User: A helix-borne tyrosine, ringed by charged and hydrophobic neighbors, marks this site on a DUF2384 domain-containing protein from Alphaproteobacteria. The binder is a nanobody, numbered sequentially along its chain.

Target: MSAAKSVAAAVSGSIDTAQTRDALEIFSEIAEHWGLSTDQQINLLGSPARSTFFKWKKEGGTLPADTQERLSHIYSIYKALEILLPDTSVADGWMKRSNRAFAGESALERALTGLSGVYEVRRYLDAQRG

Starting nanobody: QVQLQESGGGLVQAGGSLRLSCAASGTIFSINYMGWYRQAPGKERELVAGIIDDGMTAYADSVKSRFTISRDNAKNTVYLQMNSLKPEDTAVYYCAANLLPRSKKYYWGQGTQVTVSS

Predicted starting complex, target first:
Amino acid sequence: MSAAKSVAAAVSGSIDTAQTRDALEIFSEIAEHWGLSTDQQINLLGSPARSTFFKWKKEGGTLPADTQERLSHIYSIYKALEILLPDTSVADGWMKRSNRAFAGESALERALTGLSGVYEVRRYLDAQRG
Amino acid sequence: QVQLQESGGGLVQAGGSLRLSCAASGTIFSINYMGWYRQAPGKERELVAGIIDDGMTAYADSVKSRFTISRDNAKNTVYLQMNSLKPEDTAVYYCAANLLPRSKKYYWGQGTQVTVSS
Repeated sequence: MSAAKSVAAAVSGSIDTAQTRDALEIFSEIAEHWGLSTDQQINLLGSPARSTFFKWKKEGGTLPADTQERLSHIYSIYKALEILLPDTSVADGWMKRSNRAFAGESALERALTGLSGVYEVRRYLDAQRG
Repeated sequence: QVQLQESGGGLVQAGGSLRLSCAASGTIFSINYMGWYRQAPGKERELVAGIIDDGMTAYADSVKSRFTISRDNAKNTVYLQMNSLKPEDTAVYYCAANLLPRSKKYYWGQGTQVTVSS
């Protein structure tokens, strides 16, 4: 048992092989709901090589700290959409709709520009949950 | 991997009370849903009570007014206060968690036995 070691890992942002597979499984559910292509999924996770992305999904592995941060933001975005938009089809479609808050781009287009874009989308949604 | 550990089960006389606890560990991500389920011998597992991180709750009709679910988000722990216990409450009680709304990935504890004698 390693409850104490799990706390240390959580503080450092480190996650093990089983946690990586679980995180990617949950991310894949979000990706399905949002209708994301494989290339978009890879981009959102920090543009790992395709072989690395599929290895993470199949076998797990060590996720870079950047990827862990991206996943945290993506989970928060998904949760915020579920809170803000009770209609499932509206919530699932929101990332791809053009949006005045993003100068006519979609939130997805903004998130695909990089980590700062992902965080910008999260901040926008957090501000709406007042 | 998310791990759930139940405690607080045992033997109690009808009319008595028990408090169950379930602590979640092994994740850096927030947990959206935590809940209690129970399974009596020969029966299907059924929802007892659930709670999401904003505090909204749901209860099975058979336990309303007698059971209270609560959670401590800082400790990732959910509690079930069971009052006015009846023999038909006898079951193995399982803790469950789900990280995100509409996720199919549920994590389950090993269960804790609750036995209510008449």

Advisor: That tyrosine is target Y78, which meets the nanobody's CDR3 loop. All structures and outcomes here are computed by a model that predicts each variant's interface, and none is measured. Each step mutates the parent, the best nanobody so far.

User: What does F29I do? In CDR1, F29 rests against target A23, L71, S72 and Y75.

Advisor: It is predicted to destabilize the complex. The model cannot place the variant reliably; isoleucine probably fills less of this hydrophobic patch than a ring.

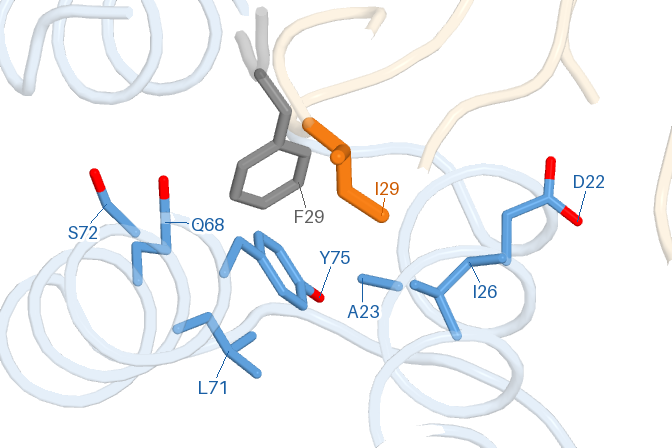
F29I near target A23, L71 and Y75, with the old side chain gray, the new one orange and target residues blue. These views use one predicted model apiece and draw its polar contacts as dashes; a bond that most other predictions lack is treated as absent in the text.

User: And G26K, L99V, R102Y and Y107K together? On the target, G26's backbone hydrogen-bonds to Q19, L99 touches I26, and Y107 hydrogen-bonds to D22. R102 contacts H33, hydrogen-bonds to Y78 and forms salt bridges with E82 and D92.

Advisor: The predicted effect is strongly negative, and the binding mode is uncertain. Losing R102's salt bridges may contribute, but no mutation is isolated.

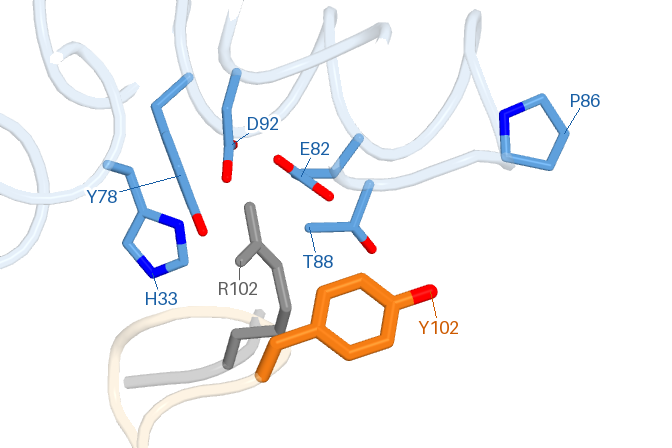
R102Y near target Y78, E82 and D92.

User: P101F? The proline lies against target Y78 and E82, its backbone hydrogen-bonding to Y78.

Advisor: This is predicted to destabilize the complex greatly, leaving no dependable placement. Proline's compact, rigid ring may shape CDR3 against Y78.

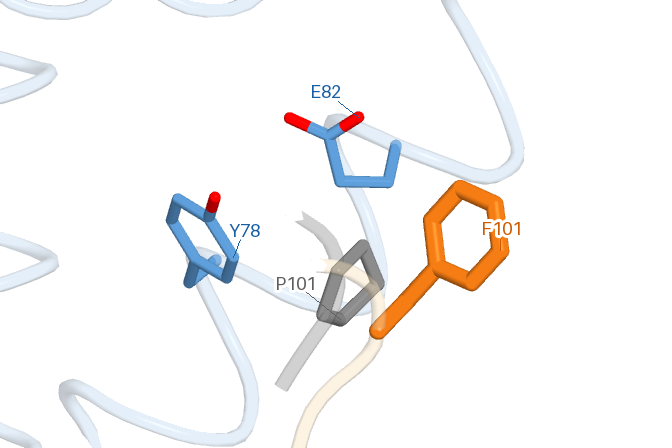
P101F beside target Y78 and E82.

User: What about T27Y, where threonine only grazes target Q19?

Advisor: The predicted effect is neutral. Tyrosine brushes target D22, A23, I26 and Y75, and small gains elsewhere may offset the loss of G26's hydrogen bond. The parent stays.

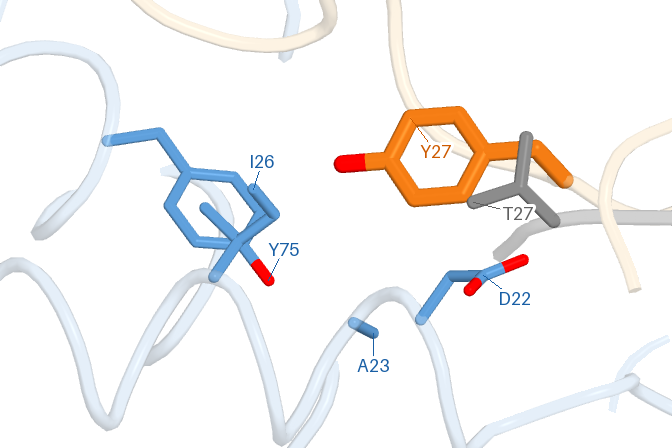
T27Y near target D22, I26 and Y75, with the old binder laid onto the new pose.

User: Suppose F29W, S30P, L99Y and L100I come together. F29 and L99 sit as before, S30 skims target K79, and L100 nestles among target I26, I30, Y75 and Y78.

Advisor: They are predicted to stabilize the complex, and all carry forward. W29 keeps the old contacts and adds a hydrogen bond to target Q68's backbone through its ring NH. Y99 and I100 retain their predecessors' partners, while P30 has no steady one. Larger rings may cover the hydrophobic surface better, though the credit is collective.

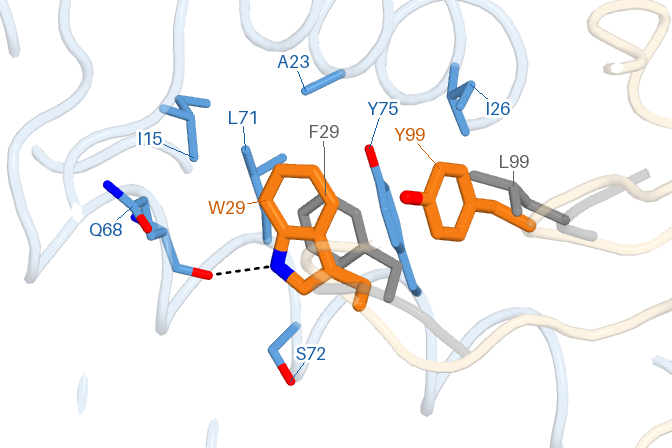
F29W and L99Y near target I26, Q68 and Y75.

User: Then I100R, in that cluster of target I26, I30, Y75 and Y78?

Advisor: A large negative effect is predicted, with no trustworthy pose. Burying a charge among hydrophobic side chains is probably costly.

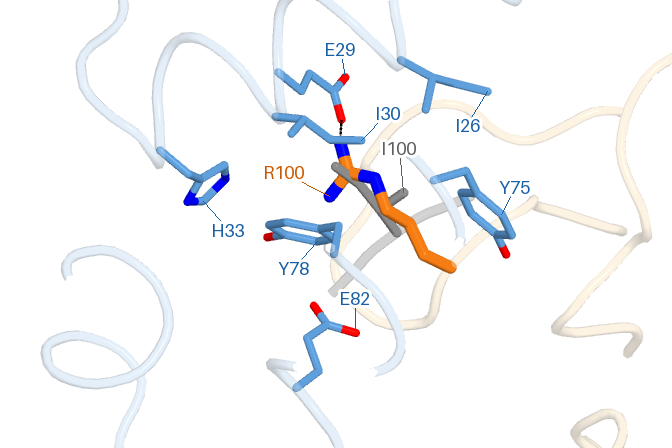
I100R among target I26, I30, Y75 and Y78.

User: How does T27V fare? T27 now lacks any lasting target contact.

Advisor: The predicted effect is positive, making this the parent. Valine makes no steady contact either, but binder I28 trades target I15 for D22 and A23, W29 reaches target I26, and G26 loses its hydrogen bond. The benefit may come indirectly, from CDR1 resettling.

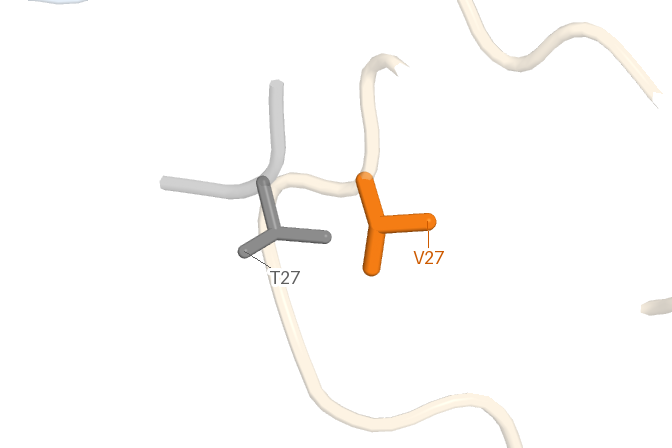
T27V, with no target residue close enough to draw.

User: Y99K, replacing the ring against target I26?

Advisor: The mutation is predicted to destabilize the complex. Lysine still touches I26 and forms salt bridges with target D22 and E25, but binder Y107 loses its hold on D22. The new charge pairs apparently don't repay the lost ring and hydrogen bond.

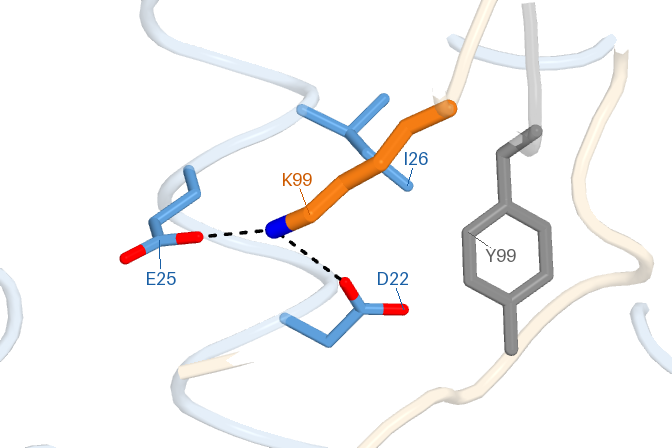
Y99K near target D22, E25 and I26.

User: Consider Y99F, R102K, K104R and Y107N. Y99 covers target I26, R102 keeps its network and also touches target T88, K104's backbone hydrogen-bonds to target E29, and Y107 engages target D22.

Advisor: Together their predicted effect is strongly negative, and the docking is unresolved. Lysine keeps the charge but lacks arginine's broad hydrogen-bonding tip, one possible cause among several.

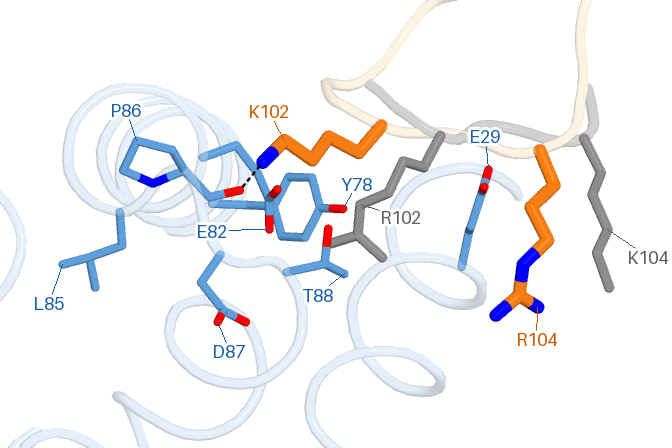
R102K and K104R near target E29, Y78 and E82.

User: I28V? The isoleucine leans on target Q19, D22 and A23.

Advisor: Here the predicted effect is negative. Valine touches target I15 and Q19 but loses D22 and A23, suggesting it is too short to span the patch.

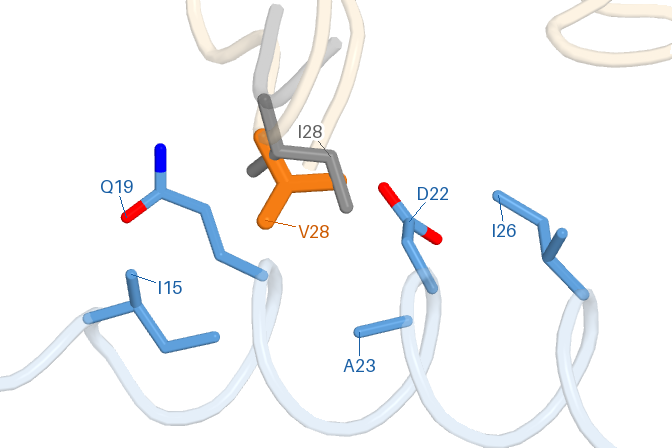
I28V near target I15, Q19, D22 and A23.

User: And N32D, where asparagine hardly reaches target K79?

Advisor: Predicted stability is essentially unchanged, so the parent stays. Aspartate forms a salt bridge with K79, perhaps repaying only the cost of shedding water.

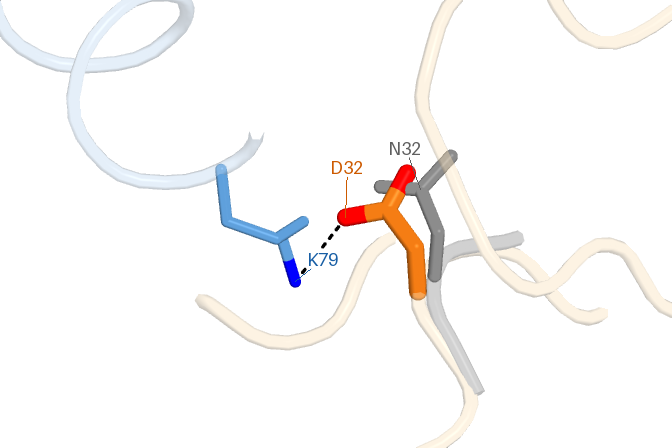
N32D beside target K79.

User: What happens with I100W? The isoleucine currently contacts target I26, Y75 and Y78.

Advisor: Tryptophan is predicted to destabilize the complex severely, and no reliable arrangement emerges. Though hydrophobic, it is probably too bulky for a space that accepts leucine or isoleucine.

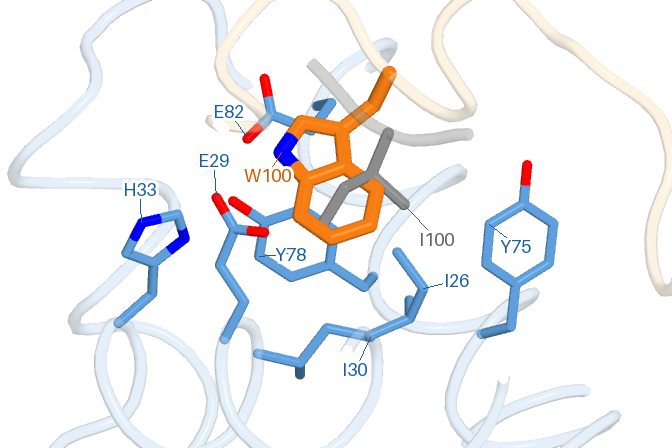
I100W among target I26, I30, Y75 and Y78.

User: R102V alone, at the arginine linking target H33, Y78, E82, T88 and D92?

Advisor: The predicted effect is sharply negative, with the pose in doubt. Valine offers neither reach nor charge, which suggests arginine's network is an anchor.

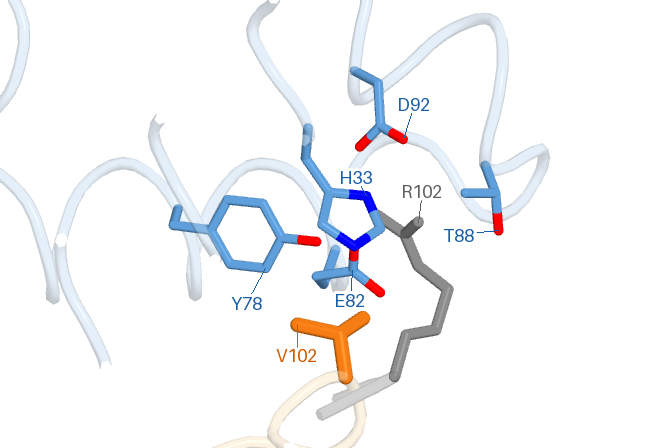
R102V near target H33, Y78, E82 and D92.

User: P101D? Proline now contacts target Y78, K79 and E82.

Advisor: Heavy destabilization of the complex is predicted, without a credible pose. Aspartate may be repelled by E82, but phenylalanine also fares badly, pointing to proline's shape itself.

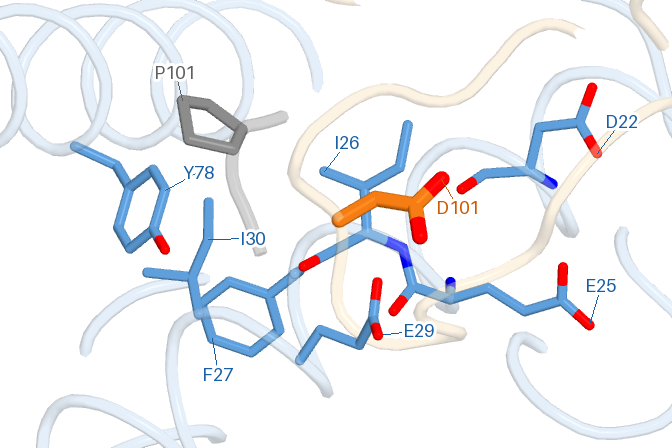
P101D, laid onto the earlier design's pose, with target I26, E29 and Y78.

User: How about I28M, at the isoleucine against target Q19, D22 and A23?

Advisor: Methionine is predicted to stabilize the complex and joins the parent. It keeps those partners and adds target I15, while binder G26 regains its hydrogen bond to Q19. A longer, flexible chain seems to span the whole patch.

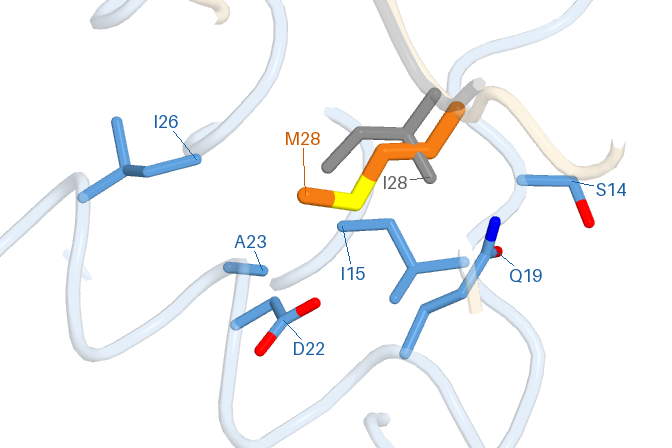
I28M near target I15, Q19, D22 and A23.

User: Y99A, at the tyrosine covering target I26?

Advisor: The predicted effect is negative and large. Alanine scarcely reaches I26, and binder W29 loses contact with it too. As with lysine, the ring's coverage is probably missed.

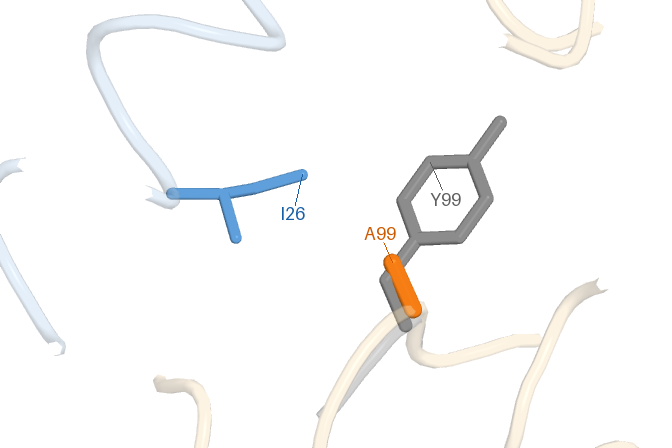
Y99A beside target I26.

User: And G26E, where the glycine backbone hydrogen-bonds to target Q19?

Advisor: It is predicted to destabilize the complex substantially. Glutamate lands near target D16, and binder P30 loses its contacts with target Y75. Repulsion between like charges is a plausible cause, as is losing glycine's flexibility.

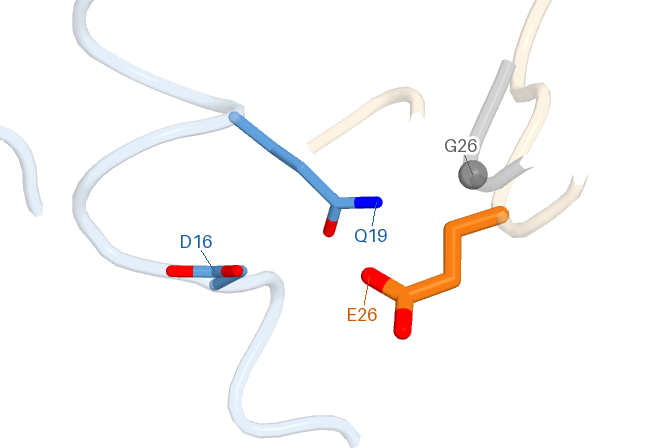
G26E near target D16 and Q19.

User: M28Y? Methionine stretches across target I15, Q19, D22 and A23.

Advisor: The predicted effect is markedly negative. Tyrosine keeps the other partners but loses D22, and binder K105's salt bridge to D22 disappears. A rigid ring probably fits less well than a pliable chain.

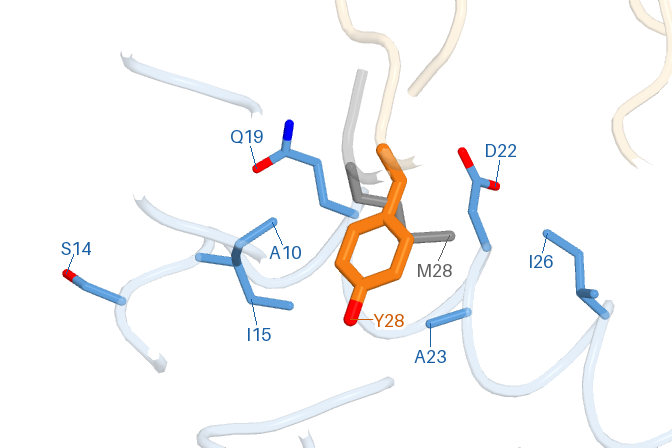
M28Y near target I15, Q19, D22 and A23.

User: Which design is best overall, and what does this target want?

Advisor: The best carries T27V, I28M, F29W, S30P, L99Y and L100I. Its interface is confidently modelled, and its predicted effect relative to the start is strongly positive.

Final nanobody: QVQLQESGGGLVQAGGSLRLSCAASGVMWPINYMGWYRQAPGKERELVAGIIDDGMTAYADSVKSRFTISRDNAKNTVYLQMNSLKPEDTAVYYCAANYIPRSKKYYWGQGTQVTVSS

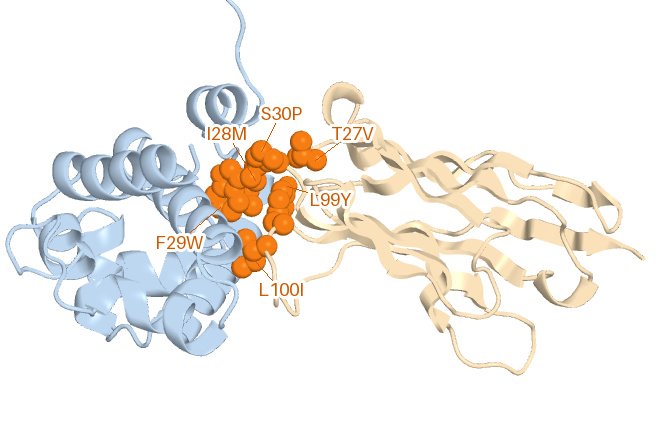
The final complex, target pale blue and binder pale orange, with side chains that differ from the start as orange spheres.

The predictions favor hydrophobic coverage bordered by polar anchors. In CDR1, that means flexible M28 across target I15, Q19, D22 and A23, and a large aromatic at 29 against target L71 and Y75. In CDR3, it means a ring at 99 over target I26, a medium aliphatic at 100 between target I26, I30, Y75 and Y78, proline at 101, and R102 reaching target E82 and D92. Binder D53 pairs with target K79, and S103, K104, K105 and Y107 engage the acidic edge of target D22, E25 and E29, though none is mutated alone.

The predictions disfavor shrinking 28, 29 or 99, a ring at 28, charge or excess bulk at 100, replacing P101 or R102, and glutamate at 26 near target D16. The extra salt bridges from 32 and 99 bring no predicted gain.